# Mutating a minibinder against the probable phosphatase SPAC513.02

The target is the probable phosphatase SPAC513.02 from Schizosaccharomyces pombe.

Target sequence: MASKGIDKTIYFVRHGQVSHDVDENGVHREHDPLLNDEGRKQALQLQHDLDAEKLPIELILVSPMRRALETMKIGFQHYIEDKHIPVKVIPLLQDCGDWACNVGSYTKDLEKQFPGYDYTACHEDPVFPKKEKIYKADYKTSIQRSRVLAEFFAKVPEKVFAVVTHGVDIRLFQKIQKPEDSLDAVPKEHSFSPCQHEEFRMHYEDDKNWNFEPVK

Starting binder, 93 residues: MKFTEKQKELLEKFKELLLEKKEKGEEVTEEDVEKLFGKNMDPKVVKFFKNHADDFNKLTPAQIREFFKVLIKGDEEVDLGEIELLILQLVDQ

Co-folded model of the target and the binder:
């Protein structure tokens, strides 16, 4: 058997830059911020690049955080408007942590601000935007959420999709590829710049046997 | 894990080295981490700092102070996983 599982092609995108309105400790104080001016410029550059690349994306999965929604709206504008690529807002993709900037907005407010996307997952989630249960803001739970996310990606019917999310999520997702060994070590991980996008291959057999590798 | 007072002093020295390098437009290296901590720090902690040298170099002075304030606070037990989450959150700002 050449393969014992499910293969996916995933384009990870880190959201653009947000406001620099931080406290004396460098911690962002604004609740669920939008992109700043530089972040919007980054998202426009992302749009230019994605339009030129003409990627065979069948689905866009996006974090419910407003900075991710705004990045996706700008960056994938022509995929959404011209190619009618579906957009699903997925609470599992929300930011990690419980600082004001990491706490999401209520689904009804998001639908008013970013209309026209599939918010079914957010509506059916009894916890989002609260930082409880699988969204609890601690390391162990954040690692477990990344494992849940890998299974979620494997069960998505589409084989080629984009994921617009956060730097922490992308780094933790890469860290857990080999859970029994990687959990005992502090491995090096790929760091994304704002609005950076990269192609990855995921092979998934079960919660203990999967990998996630960049495509050169 | 809990840091001894000697280990807390080393962590303070690394904080000051990082702030000094930041002011000069320089970066800390894995070698800087090894030289400062050497055998006087838990090997897992040394590995953490070496693996995250690039992350530390991306932090502002305010974020550096916040990170070490959390890391060195009181006599509380420290979980390296929680500290890793903290630095990733700070960098992702």
């Amino acid at each position: 058997m050449a393969s014992k599982g499910i293969d996916k092609t995933i384009y990870f995108v880190r959201h653009g830059q947000v406001s620099h309105d931080v406290d004396e400790n460098g911690v962002h104080r604004e609740h669920d911020p939008l992109l700043n001016d530089e972040g919007r410029k980054q998202a426009l550059q992302l749009q230019h690049d994605l339009d030129a690349e003409k990627l065979p994306i069948e689905l866009i999965l996006v974090s419910p955080m407003r900075r991710a929604l705004e990045t996706m709206k700008i960056g994938f504008q022509h995929y959404i408007e011209d190619k009618h690529i579906p957009v699903k807002v997925i609470p599992l993709l929300q930011d990690c942590g419980d600082w004001a900037c990491n706490v999401g907005s209520y689904t009804k407010d998001l639908e008013k601000q970013f209309p026209g996307y599939d918010y079914t997952a957010c509506h059916e989630d009894p916890v989002f935007p609260k930082k409880e249960k699988i969204y609890k803001a601690d390391y162990k739970t954040s690692i477990q959420r990344s494992r849940v996310l890998a299974e979620f990606f494997a069960k998505v019917p589409e084989k080629v999709f984009a994921v617009v999310t956060h730097g922490v999520d992308i780094r933790l997702f890469q860290k857990i590829q080999k859970p029994e060994d990687s959990l005992d070590a502090v491995p090096k991980e790929h760091s994304f710049s704002p609005c950076q996008h990269e192609e990855f291959r995921m092979h998934y057999e079960d919660d203990k046997n999967w990998n996630f590798e960049p495509v050169k | 894990m809990k840091f001894t007072e000697k280990q807390k002093e080393l962590l303070e020295k690394f904080k000051e080295l990082l702030l000094e390098k930041k002011e000069k437009g320089e970066e800390v290296t894995e070698e800087d981490v090894e030289k400062l901590f050497g055998k006087n720090m838990d090997p897992k902690v040394v590995k953490f700092f070496k693996n995250h040298a690039d992350d530390f170099n991306k932090l502002t002075p305010a974020q550096i102070r916040e990170f070490f304030k959390v890391l060195i606070k009181g006599d509380e037990e420290v979980d390296l996983g929680e500290i890793e989450l903290l630095i990733l959150q700070l960098v992702d700002q």

The site on the target includes a loop stretch at N25–H28, a patch around C96, W99 and N102, the pair D138 and Y139, and a helical surface bearing V168, R171 and K175. R14 and the loop around L183 border it. The binder presents mainly its fifth helix, from E82 to D92, with further contacts from helices 2 to 4 and the terminal Q93.

All structures and binding changes here come from a prediction model, and none is measured. Each variant is built on and compared with the baseline, the best design up to that point.

## 1. N51Q

N51Q produces essentially unaltered predicted binding. In binder helix 3, N51 hydrogen-bonds to the backbone of target V186, and the longer glutamine bonds to the backbone of L183 instead. One polar contact appears to substitute for another, and the starting design remains the baseline.

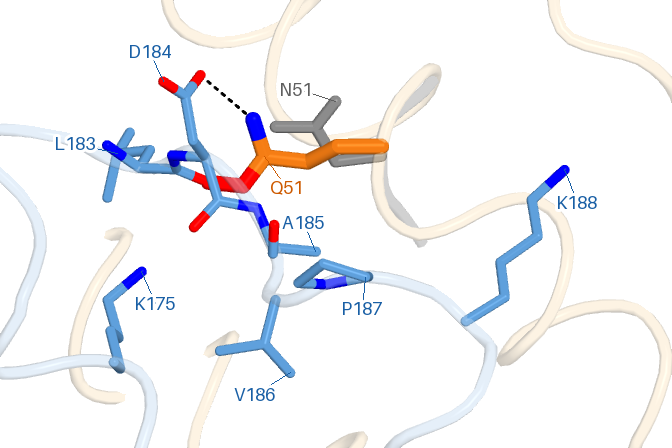
N51Q beside target L183 and V186, with the old side chain in gray, the new one in orange and target residues in blue. Each close-up shows one of several predicted models, with close polar atoms joined by dashes; the text follows the consensus of the predictions, so the two can differ.

## 2. E82Y/L85R/L86V

Upon E82Y/L85R/L86V, the complex is predicted to form far less readily. In the baseline, binder E82 and L85 lie against target D138 and Y139, and L86 rests on target W99. The variant cannot be placed reliably, so its contacts are unknown. Disturbing both aromatic patches at once is a plausible cause, and the mutations are dropped.

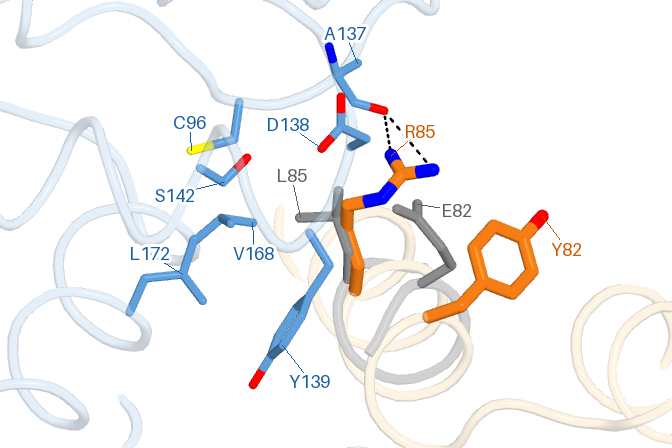
L85R and E82Y with target D138, Y139 and nearby residues.

## 3. F48V/E82W/V91Q

The predicted result of F48V/E82W/V91Q is much poorer binding. Binder W82 only grazes target D98, A137 and D138, losing the glutamate's hydrogen bond to the Y139 backbone. Q91 gains a bond to target R171, while position 48 has no stable contact before or after. Binder E30, E66 and E84 also lose contacts, suggesting a wider shift that cannot be assigned to one mutation. The baseline stands.

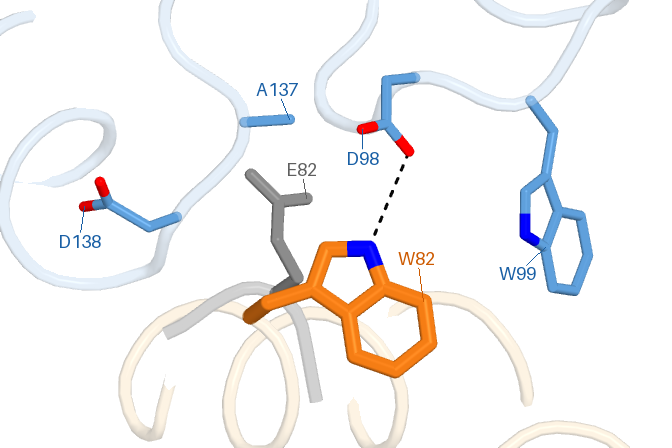
E82W near target D98, W99, A137 and D138, with the old binder laid onto the new pose.

## 4. F48P/E82Q/L86Q

F48P/E82Q/L86Q produces much weaker predicted binding. Binder Q82 keeps the bond to the target Y139 backbone and adds one to A137, but Q86 gives up most of the leucine's packing on target W99. P48 makes no stable target contact and may distort helix 3. These last two mutations are the likelier causes, though neither is isolated, and the set is rejected.

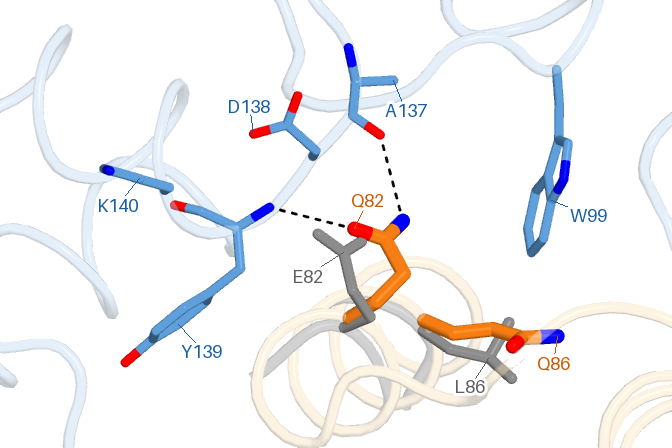
E82Q and L86Q with target W99, A137, D138 and Y139.

## 5. E82I

Upon E82I, the modelled complex forms far less readily. Isoleucine removes a negative charge close to target D138, but also loses the packing on D138 and Y139 and the hydrogen bond to the Y139 backbone. Binder E84 trades its packing on target K175 for Y139. Position 82 appears to need a polar group that can bond to the backbone, and E82 stays.

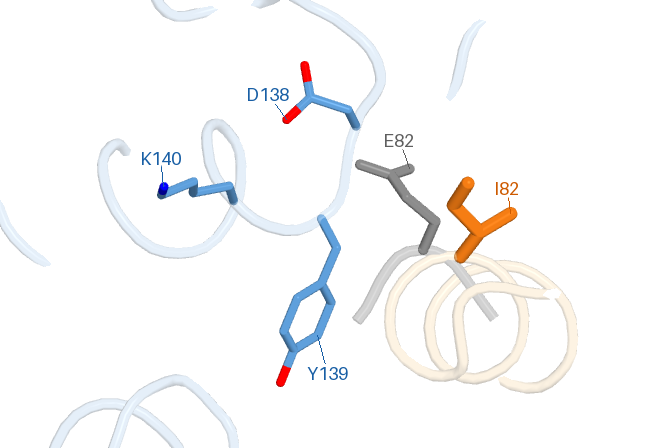
E82I beside target D138, Y139 and K140.

## 6. L88P

For L88P, the prediction is much poorer binding. Binder L88 sits against target V168, R171 and L172, and the proline variant has no dependable placement. Proline removes most of that nonpolar surface and lacks the amide hydrogen a helix needs, so it probably damages both the contact and helix 5. L88 is retained.

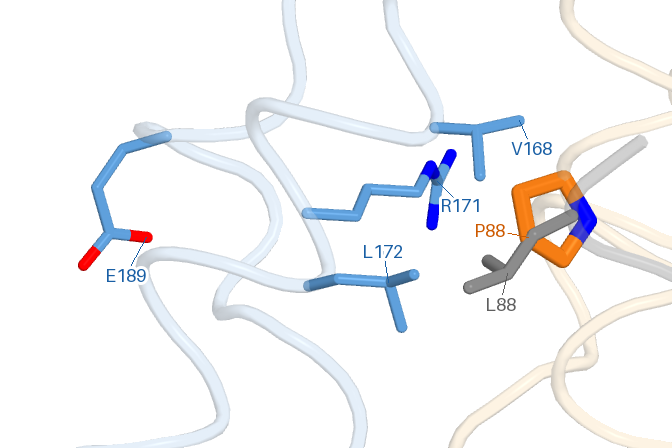
L88P with target V168, R171 and L172.

## 7. K58A/E84Q/Q89E

K58A/E84Q/Q89E produces weaker predicted binding. Binder A58 loses the hydrogen bond to target S191. Q84 gives up the salt bridge to target K175 but packs against Y139, K175 and L183. E89 stays on target W99, exchanging bonds to N102 and the C96 backbone for one to the G97 backbone, and binder Q93 gains a bond to target H28. Placing a charge against W99 may be costly, but the effects are not separable. The baseline is unchanged.

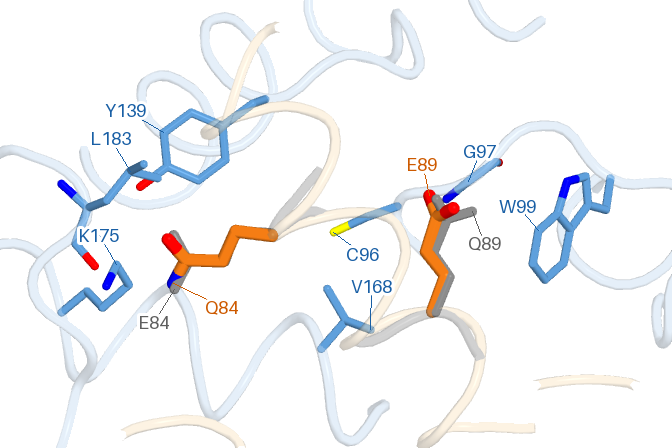
Q89E and E84Q with target G97, W99, Y139, K175 and L183.

## 8. A62H/L88E/L90W

Upon A62H/L88E/L90W, the complex is expected to form far less readily, and no reliable arrangement emerges. In the baseline, binder A62 lightly brushes target E24–G26, L88 covers V168 and L172, and L90 meets W99. The variant puts a charge on a largely nonpolar patch and adds bulk at the other two positions, any of which could disrupt the fit. None is kept.

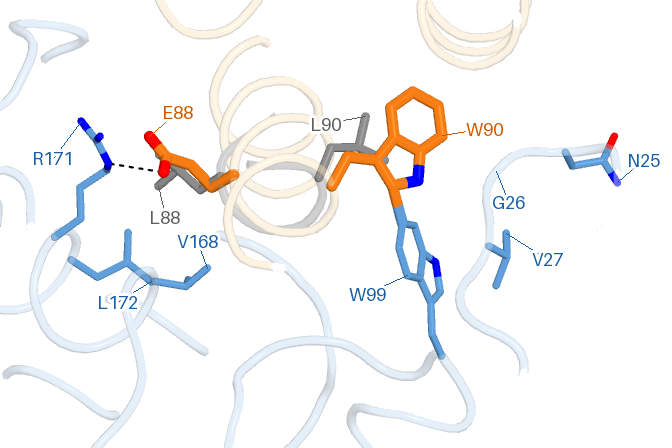
L88E and L90W with target V27, W99, V168, R171 and L172.

## 9. Q89M

The computed outcome of Q89M is improved binding. Binder Q89 hydrogen-bonds to target N102 and the C96 backbone while resting on W99. Methionine gives up those bonds and packs against G97 and W99. Elsewhere, binder N51 gains contact with target A185, and E30 loses its salt bridge to target K188.

A flexible nonpolar side chain seems to suit the tryptophan's surroundings better than a polar one, which must shed water to enter. Q89M joins the baseline.

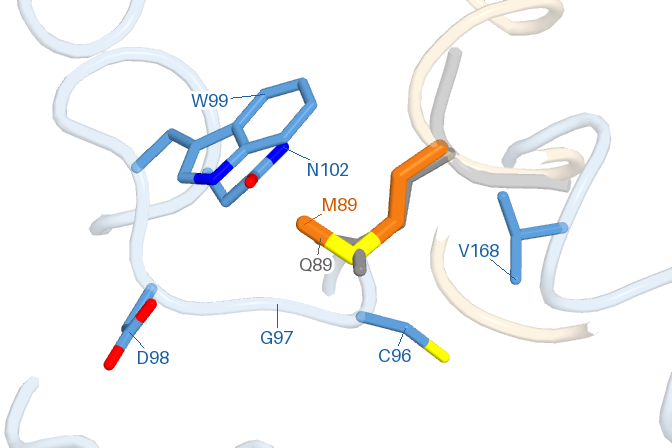
Q89M with target C96, G97, W99 and N102.

## 10. K47E/L85K/D92E

K47E/L85K/D92E produces much weaker predicted binding. Charge reversal at binder position 47 removes a salt bridge to target D184. K85 stays on target Y139 and bonds to the A137 backbone, but leaves D138. E92 forms salt bridges to target R14 and R171 while losing the bond to the G167 backbone, and binder Q93 loses its packing on target H28. The new polar contacts apparently do not offset the losses, and the variant is discarded.

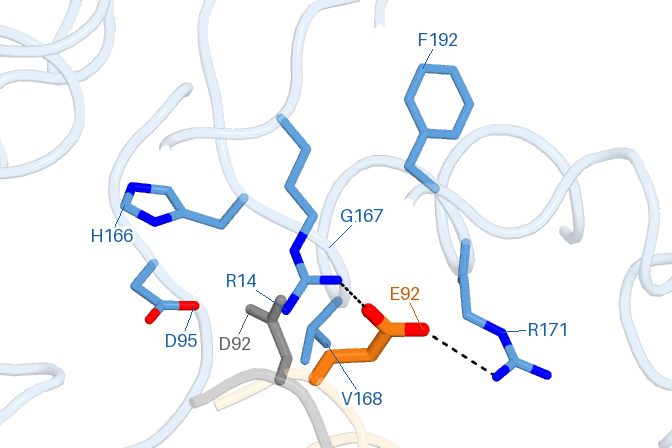
D92E with target R14, G167, V168 and R171.

## 11. D55L/E66Y/E84L

Upon D55L/E66Y/E84L, the complex is predicted to form more readily. Binder L55 loses the salt bridge to target R171 and makes only marginal contact with it. Y66 extends the packing on target N25 to V27. L84 replaces a salt bridge to target K175 and a hydrogen bond to Y139 with packing against Y139, K175 and L183. Binder Q63 also engages target G26, while D92 loses its bond to the target G167 backbone.

Added nonpolar contact may outweigh the lost salt bridges, although no single mutation can be credited. Q84 reaches the same residues in variant 7, so those contacts alone do not ensure a gain. All three mutations enter the baseline.

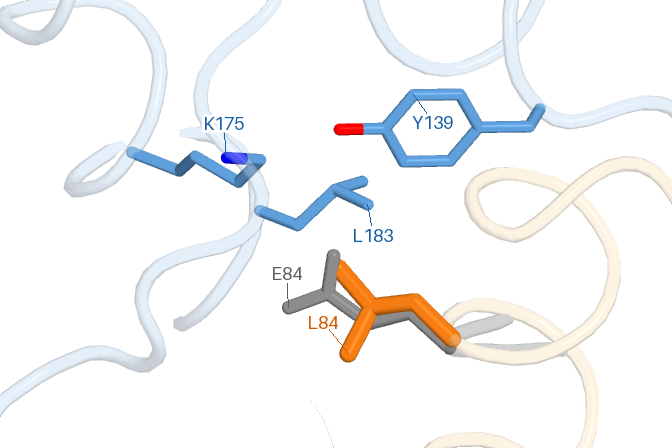
E84L with target Y139, K175 and L183.

## 12. E82N

For E82N, predicted binding is about the same. Asparagine preserves the hydrogen bond to the target Y139 backbone, while shedding both the packing and the like charge beside D138. Set against E82I, this suggests that the bond matters more than the charge. The baseline keeps E82.

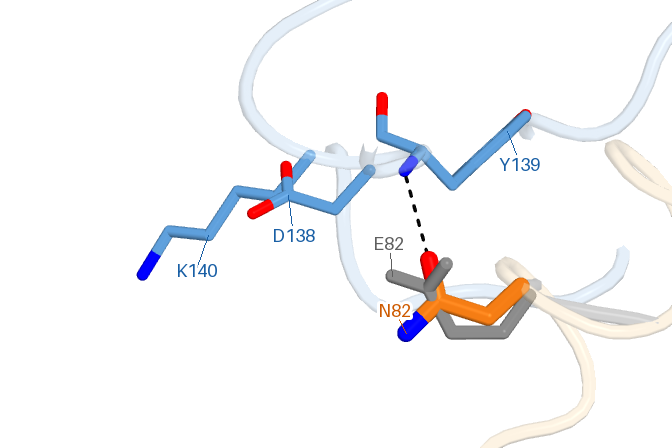
E82N beside target D138, Y139 and K140.

## 13. L90V

L90V produces much weaker predicted binding. Binder position 90 packs against target W99 with either residue, and binder Y66 now reaches W99 too, so the contacts do not explain the loss. Valine's shorter reach and lower helix propensity are possible causes. L90 stays.

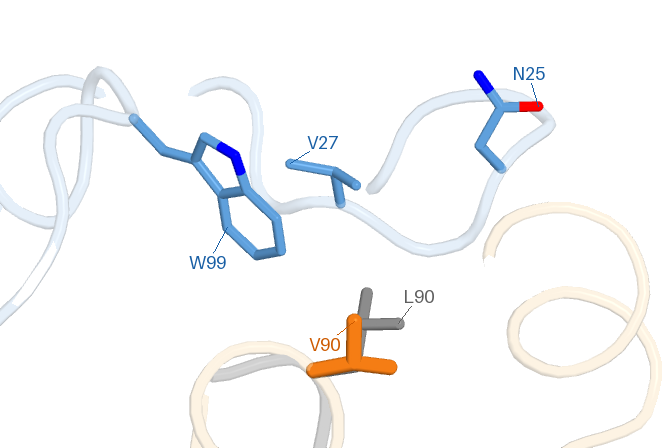
L90V with target N25, V27 and W99.

## 14. Y66V/G81D/L85E

Upon Y66V/G81D/L85E, the modelled complex forms far less readily and has no trustworthy geometry. In the baseline, binder Y66 covers target N25 and V27, G81 lies just within reach of Y139 and L183, and L85 rests on D138 and Y139. The variant removes an aromatic ring and adds acidic residues near binder E82 and target D138, making repulsion a reasonable suspect. It is not carried forward.

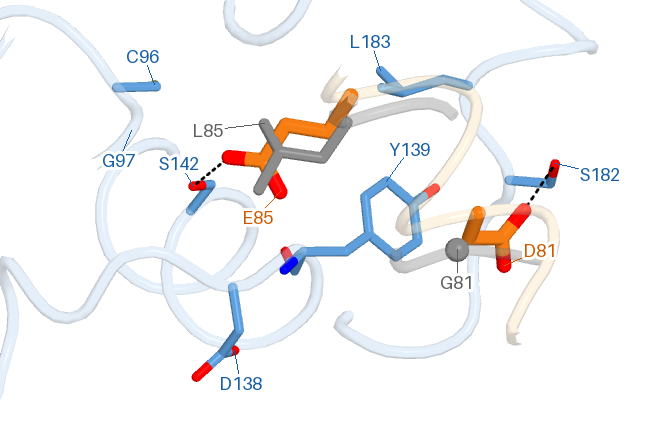
L85E and G81D with target D138, Y139 and L183.

## 15. Q93K

The predicted result of Q93K is poorer binding. The binder's terminal glutamine hydrogen-bonds to the backbone of target G26 and H28 and packs against V27 and H28. Lysine retains only the H28 packing, although binder D92 gains contact with target V168. The amide, which both donates and accepts hydrogen bonds, probably suits this loop better, and Q93 is kept.

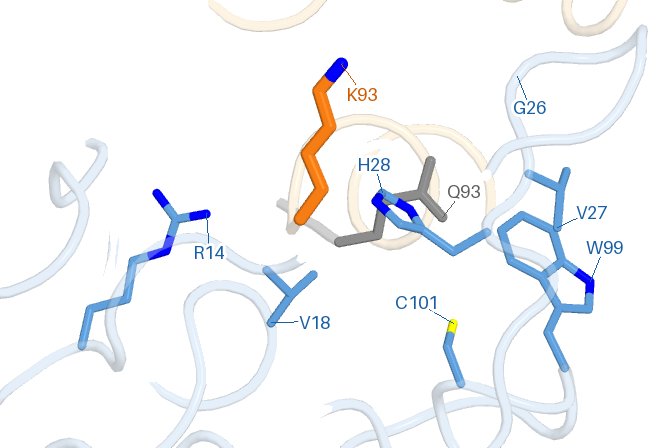
Q93K with target G26, V27 and H28.

## 16. L80F/E82N/M89W

L80F/E82N/M89W produces much weaker predicted binding. Binder F80 largely loses the leucine's contact with target L183, while N82 keeps the bond to the Y139 backbone. W89 spreads over target V27, W99, C101, N102 and V168, but binder Q63 loses target G26 and L88 loses V168. Since E82N alone is neutral, the larger rings are the likelier cause, perhaps by displacing their neighbours. The baseline holds.

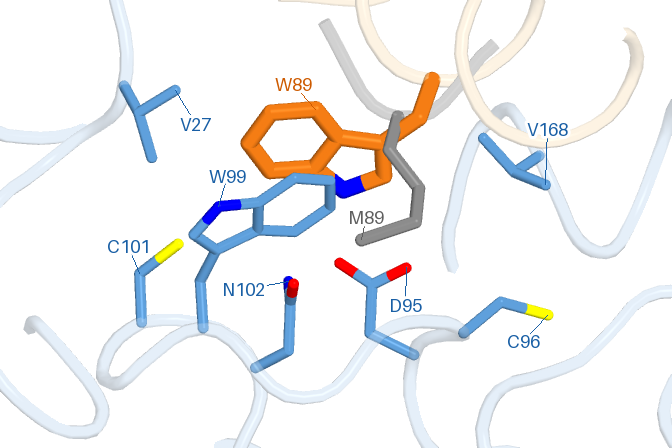
M89W with target V27, W99, C101, N102 and V168.

## Final design

The best design is variant 11, which carries D55L/E66Y/E84L/Q89M. It is predicted to bind far better than the starting design, with a confidently modelled interface.

Final sequence: MKFTEKQKELLEKFKELLLEKKEKGEEVTEEDVEKLFGKNMDPKVVKFFKNHADLFNKLTPAQIRYFFKVLIKGDEEVDLGEILLLILMLVDQ

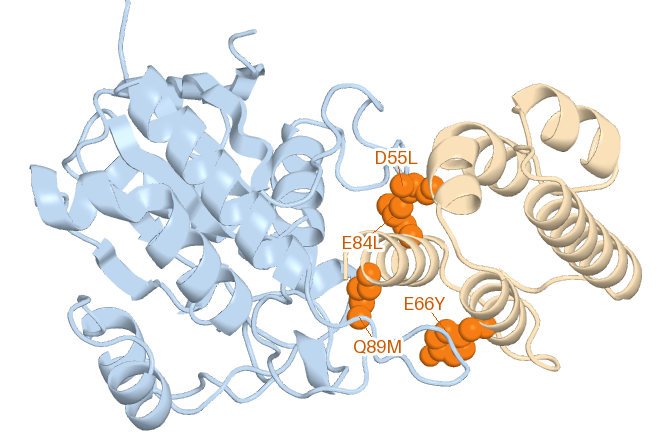
The final complex, with the target in pale blue, the binder in pale orange and side chains that differ from the start as orange spheres.

## What the predictions favor

The predictions favor an intact helix 5 with a largely nonpolar face. Binder L86, M89 and L90 gather around target W99, L85 rests on Y139, and L88 covers V168 and R171. Methionine at 89 and leucine at 90 have support from single mutations. L84 against target Y139, K175 and L183, and Y66 against N25 and V27, are supported only together with L55.

Polar groups are favored where they meet target backbone: glutamate or asparagine at binder position 82 for Y139, and glutamine at 93 for G26 and H28. Binder D92 and K47 supply salt bridges to target R171 and D184, though neither is tested alone, and position 51 accepts either amide.

The changes to avoid are proline at 88, isoleucine at 82, valine at 90 and lysine at 93. Charges at 85 or 88 and large rings at 80, 82, 89 or 90 also accompany predicted losses, but only in combination with other mutations.